# A nanobody at an acidic patch of a DUF3263 protein

Let's begin with one glutamate. It sits on a helix of our target, a bacterial DUF3263 domain-containing protein, and all three CDR loops of the starting nanobody reach it.

Here is the target: MSTTGEELDELDRAVLELESEHWKYRGAKESAIRSRLGLSPVHYYQRLNALISSEAAARQAPMLISRLRRARTR

And here is the starting nanobody: QVQLQESGGGLVQAGGSLRLSCAASAAISSAEALGWYRQAPGKERAAAAAARGNGQTYAADSVKGRFTISRDNAKNTVYLQMNSLKPEDTAVYYCAAFIRRPVPIVYWGQGTQVTVSS

Predicted structure:
């Protein structure tokens, strides 16, 4: 079974998993972004923004992506 | 803690080949995935190729057929064979290890420069 460039890469999967967790405080989330993923919060949200429009992300995490798309409408 | 060290980068003419190596400080056999990301100037870090724990491999469309990833668990090393190199492959190449337990963690190497001249 082969994969193509249309699938999510592992960093994208990790971003979606972290976003799906419950975060009470922004500071704790940003610390986790840096320590777990090795990304700045700016780069994390840049990736997340691209993932919100991604069909592959919608297939993998449909509830999360639907929620994030509704939040973007304004 | 996993430390990753890349090697094998350099200057090569278009059409040439390079083999990148990434040595890990600890056993990588339990990693969910091992992969190579690359970052060209002014661009975001993007996946080039990955080897998953289930034996599946991933390659970005731009490198499919040209780049081959492999791993040697006994040596705690992952390799990227890059053939038919093009100037657009010029980037810093980062090795990455993806750990899932208890939460997702990514370990990054320091990067190795690959420059492909026309």
């Amino acid at each position: 079974m082969s994969t193509t460039g249309e699938e999510l890469d592992e960093l994208d999967r990790a971003v979606l998993e972290l976003e799906s967790e419950h975060w009470k405080y922004r500071g704790a989330k940003e610390s986790a972004i840096r320590s777990r993923l090795g990304l700045s919060p700016v780069h994390y949200y840049q990736r997340l923004n691209a993932l919100i429009s991604s069909e592959a992300a919608a297939r993998q995490a449909p509830m999360l992506i639907s929620r994030l798309r509704r939040a973007r409408t304004r | 803690q996993v430390q990753l060290q890349e090697s094998g980068g350099g200057l090569v003419q278009a059409g040439g080949s390079l083999r990148l190596s990434c040595a890990a400080s600890a056993a990588i056999s339990s990693a969910e995935a091992l992969g190579w990301y690359r970052q060209a100037p002014g661009k975001e870090r993007a996946a080039a190729a990955a080897a998953r724990g289930n034996g599946q491999t991933y390659a970005a469309d731009s490198v499919k057929g040209r780049f081959t990833i492999s791993r040697d668990n006994a040596k705690n090393t992952v390799y990227l064979q890059m053939n038919s190199l093009k100037p657009e492959d010029t980037a810093v190449y980062y090795c990455a290890a993806f750990i899932r337990r208890p939460v997702p963690i990514v370990y990054w190497g320091q990067g190795t420069q690959v420059t492909v001249s026309s």

Numbering runs sequentially along each chain, with no antibody scheme, so our glutamate is target E10. Binder A33 and F98 rest against it, while binder R52 and R100 form salt bridges with it. Next door, the nanobody's framework residue Y37 hydrogen-bonds to target D9.

Every structure here, and every gain, loss or tie, is a computational estimate rather than a measurement. Each candidate is made from the best nanobody so far, the parent, and compared with it.

## CDR contacts around target E10

We start with F98A in CDR3, which underperforms badly in silico. The parent's phenylalanine lies against target E10 and L11, whereas the alanine candidate cannot be placed reliably on the target. A methyl group probably leaves too much of that surface uncovered.

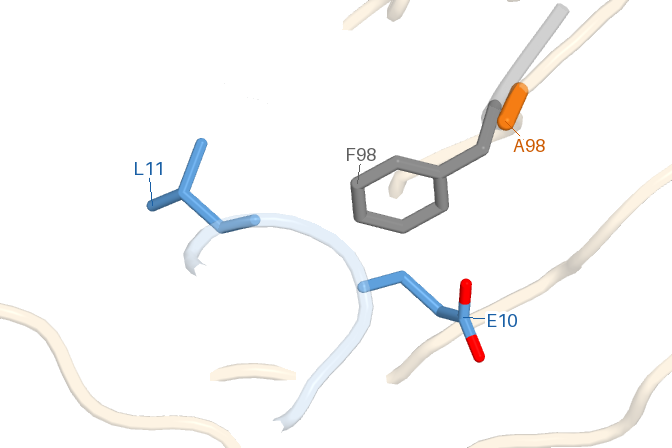
F98A is overlaid on the parent's pose near target E10 and L11, with the old side chain gray, the new one orange and target residues blue. Only one of the repeated predictions is pictured each time, with dashes for its possible hydrogen bonds; the description keeps to bonds found in a majority of the models.

At the same position, F98W performs about level with the parent in silico and is not kept. Tryptophan covers target E10 and L11 as phenylalanine does, although binder P104 loses contact with target E17. There seems to be room for a larger ring, but no net benefit.

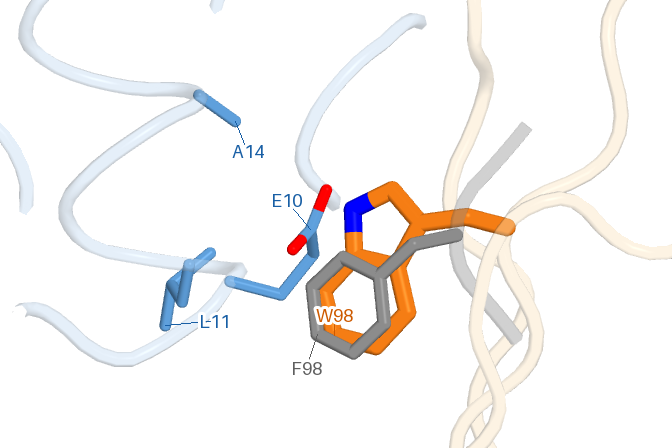
F98W is shown with target E10, L11 and A14.

Now pair R52M in CDR2 with I105F in CDR3, and affinity is expected to fall sharply. In the parent, R52 forms salt bridges with target E7 and E10, and I105 leans on target R36. The candidate has no dependable pose. Methionine cannot make those bridges, but either mutation could be responsible.

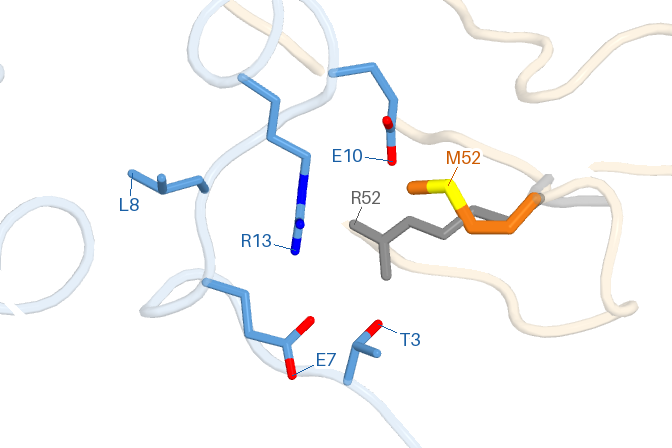
R52M is overlaid on the parent's pose near target E7, E10 and R13.

Back in CDR3, F98L is expected to reduce affinity. Leucine keeps the contact with target E10 but loses the one with L11. Being hydrophobic is apparently not enough without the reach of a ring.

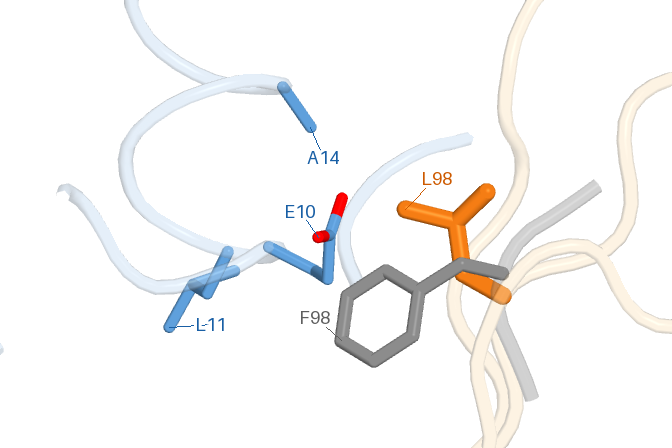
F98L appears beside target E10, L11 and A14.

Combining F98L with I105N, also in CDR3, gives a candidate that underperforms severely in silico. The parent's residues touch target E10, L11 and R36, but here no convincing arrangement emerges. Since leucine alone costs less, the polar asparagine probably adds harm, perhaps by fitting poorly against the hydrocarbon stretch of target R36.

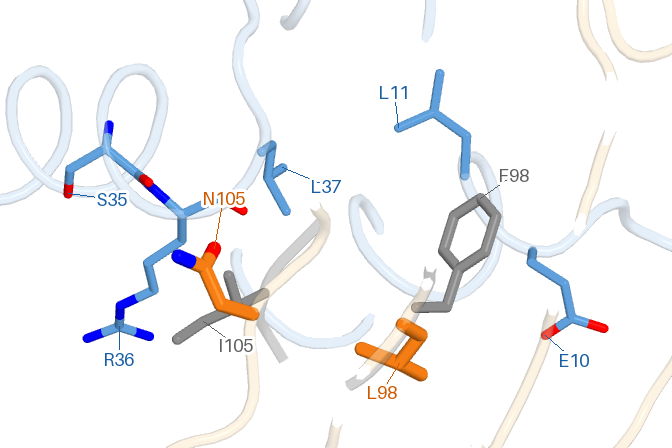
F98L and I105N are overlaid on the parent's pose near target E10, L11, R36 and L37.

Next come A33E in CDR1 and R52A in CDR2, together expected to reduce affinity greatly. Both original residues contact target E10, and their replacements cannot be located with confidence. Adding a negative charge and removing a positive one beside a glutamate plausibly causes repulsion, though we cannot separate the two effects.

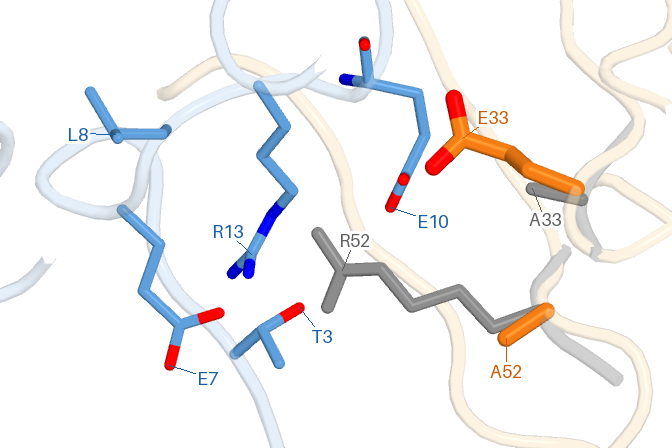
A33E and R52A are overlaid on the parent's pose near target E7, E10 and R13.

With R52H in CDR2 and V106D in CDR3, the candidate underperforms by a wide margin in silico. The parent's V106 nestles against target L37 and shares a backbone hydrogen bond with target R36. Lacking a trustworthy new pose, we can only suggest causes: aspartate brings charge to a greasy contact, and mostly neutral histidine is a poor partner for target E7 and E10.

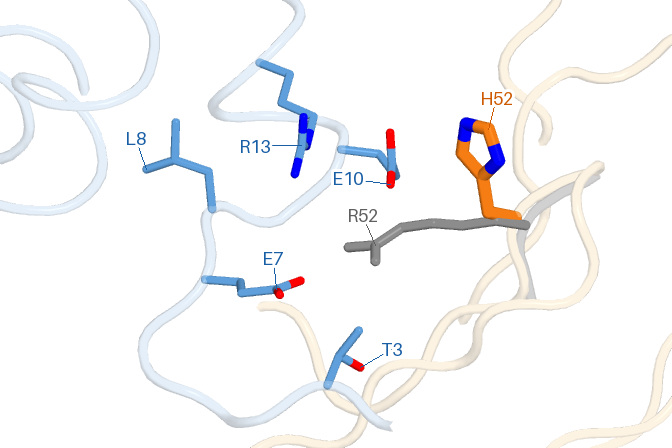
R52H is overlaid on the parent's pose beside target E7, E10 and R13.

What about R52Y by itself? It is expected to reduce affinity steeply, and the modelled complex is uncertain. This time the loss belongs to position 52 alone, probably because a neutral ring cannot replace arginine's salt bridges to target E7 and E10.

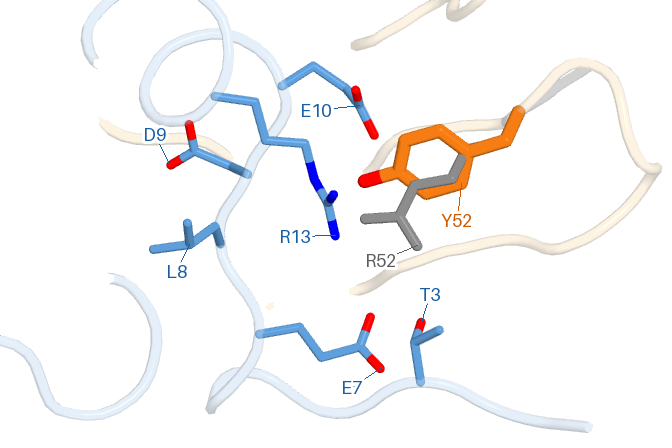
R52Y is overlaid on the parent's pose among target E7, D9, E10 and R13.

Taking R52Y together with I105R in CDR3, we again see heavy underperformance in silico, with no reliable placement. Besides giving up the bridging arginine, this candidate would put a positive charge where isoleucine meets target R36. But R52Y is so damaging alone that we learn little about position 105.

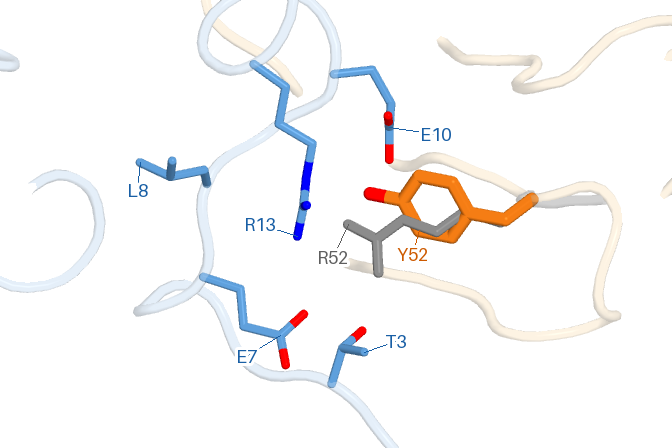
R52Y, from the paired mutations, is overlaid on the parent's pose near target E7, E10 and R13.

Returning to the CDR3 ring, F98Y is expected to reduce affinity drastically. Tyrosine adds only a hydroxyl to the ring that meets target E10 and L11, yet the pose becomes uncertain. Burying that group without a hydrogen-bond partner may be costly, although we have no contacts to confirm it.

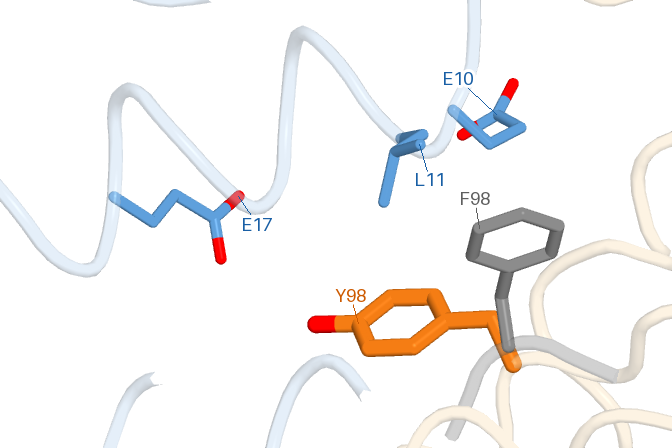
F98Y is overlaid on the parent's pose near target E10, L11 and E17.

## The flank of CDR2

The mutation T57H leaves expected affinity essentially unchanged. Neither threonine nor histidine makes lasting contact with the target from this CDR2 position, which probably explains the tie. The starting nanobody remains our parent.

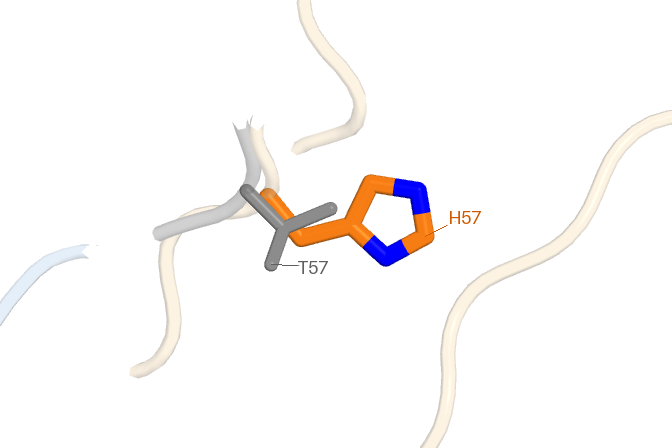
T57H is shown, with no target residue close enough to draw.

## CDR3 alongside target R36 and L37

Now consider P104G with V106I, both in CDR3. This candidate outperforms the parent in silico. Where proline rests on target E17, glycine only grazes E17 and R36. Isoleucine preserves valine's backbone hydrogen bond to target R36 and its contact with L37, and it also reaches target L11, which binder F98 no longer touches.

The extra carbon may fill the space between the two target leucines, or glycine may let the loop settle; neither is tested alone. Both mutations carry forward into the new parent.

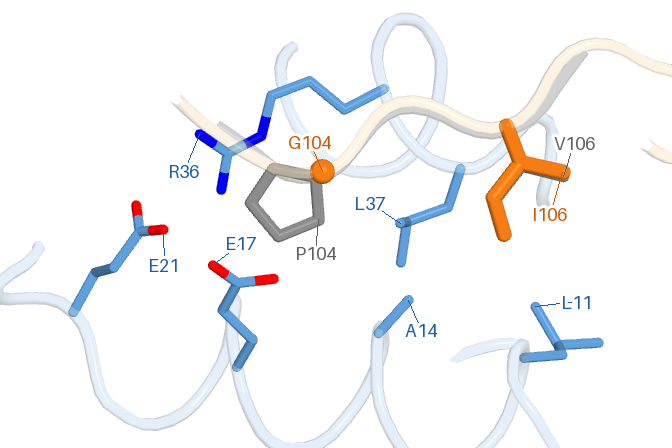
P104G and V106I are shown with target L11, E17, R36 and L37.

## Across the CDR2 and CDR3 face

On that background, Y58D in CDR2 with F98L in CDR3 underperforms markedly in silico. The parent's Y58 brushes target E7 and D9. Aspartate instead touches target M1 and hydrogen-bonds to the backbone of M1 and S2, while sitting near the like charge of target E7. Leucine, like the phenylalanine before it, just skims target E10.

The whole pose shifts. New contacts appear, including a salt bridge from binder E44 to target R47, but binder Y37 loses its hydrogen bond to target D9, binder R52 its bridge to target E7, and binder I106 its contact with target L37. That looks like a poor trade, though we cannot assign it to one mutation.

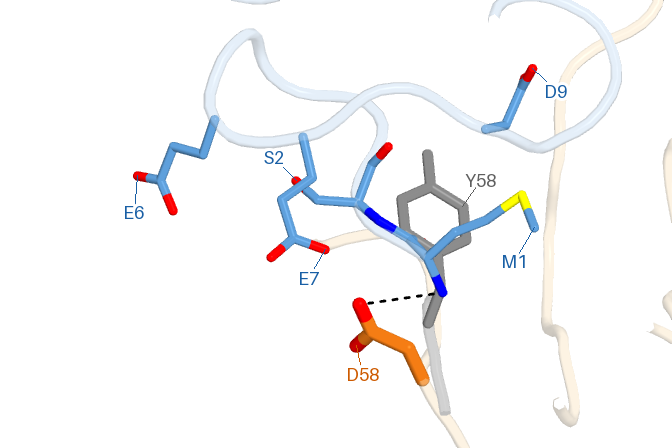
Y58D appears with target M1, S2, E6, E7 and D9.

For R52K in CDR2, a large reduction in affinity is expected. Lysine still pairs with target E10 and, like arginine, lies near positively charged target R13. However, the bridge to target E7 disappears, as does binder Y37's hydrogen bond to target D9. Charge alone seems insufficient: arginine's broad, forked tip can span both glutamates.

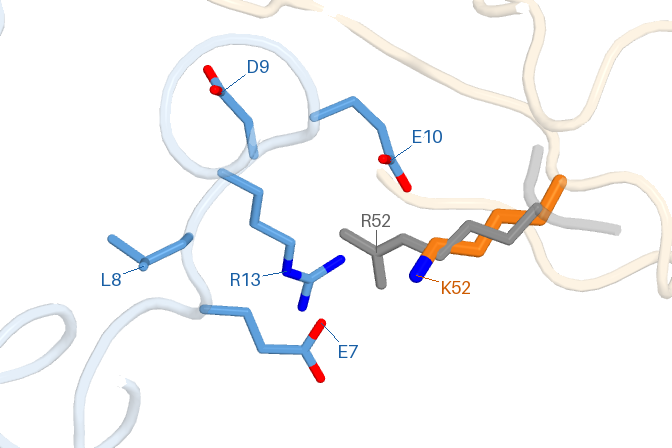
R52K is shown among target E7, D9, E10 and R13.

Moving to CDR3, I106Y strongly underperforms in silico. Tyrosine retains isoleucine's contacts, additionally touches target E10 and A14, and hydrogen-bonds to the backbone of target L11. Meanwhile, binder Y37 again loses its hydrogen bond to target D9. The bulky ring may disturb its neighbors, so more contacts need not mean a better fit.

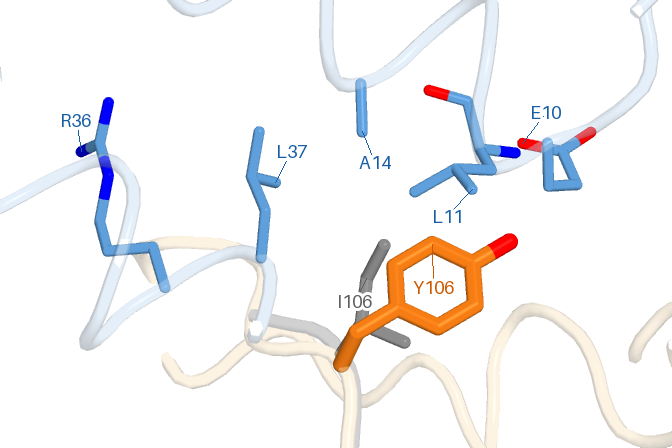
I106Y is shown with target E10, L11, A14, R36 and L37.

Also in CDR3, P102G is expected to enhance affinity, and this candidate becomes the parent. Neither proline nor glycine holds a steady contact with the target, so contacts do not explain the gain. Perhaps a freer backbone eases strain in the loop.

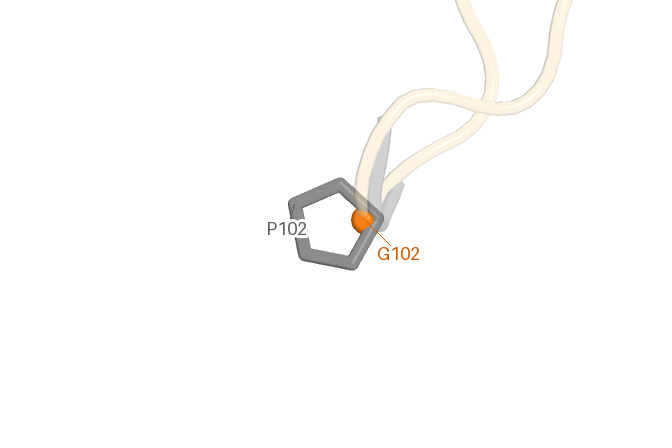
P102G is shown, with no target residue near enough to include.

## The interface as a whole

The best design overall carries P102G, P104G and V106I, and it far outperforms the starting nanobody in silico, with a confidently predicted interface.

Its sequence is: QVQLQESGGGLVQAGGSLRLSCAASAAISSAEALGWYRQAPGKERAAAAAARGNGQTYAADSVKGRFTISRDNAKNTVYLQMNSLKPEDTAVYYCAAFIRRGVGIIYWGQGTQVTVSS

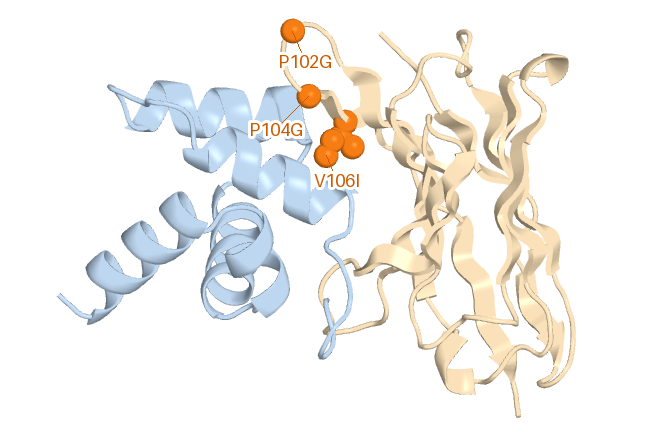
The final complex shows the target in pale blue and the binder in pale orange, with P102G, P104G and V106I as orange spheres.

So what does this target want? At its acidic patch, the predictions favor arginine at binder position 52, bridging target E7 and E10, where even lysine falls short. At position 98 they favor a large, mostly nonpolar ring against target E10, either phenylalanine or tryptophan. At 106 they favor a branched aliphatic residue beside target L37, with the best design combining isoleucine there with glycines at 102 and 104.

Other contacts persist in the model without being tested individually. Binder R100 pairs with target E17, while binder V103 and I105 lie against target R36. The framework aromatics Y37 and W108 cover target L11, and Y37's hydrogen bond to target D9 looks worth protecting, since its loss repeatedly accompanies large predicted setbacks.

Finally, the predictions argue against replacing binder R52, against alanine, leucine or tyrosine at 98, and against tyrosine at 106. More tentatively, because those mutations come only in pairs, they also discourage new acidic side chains on this face of the binder.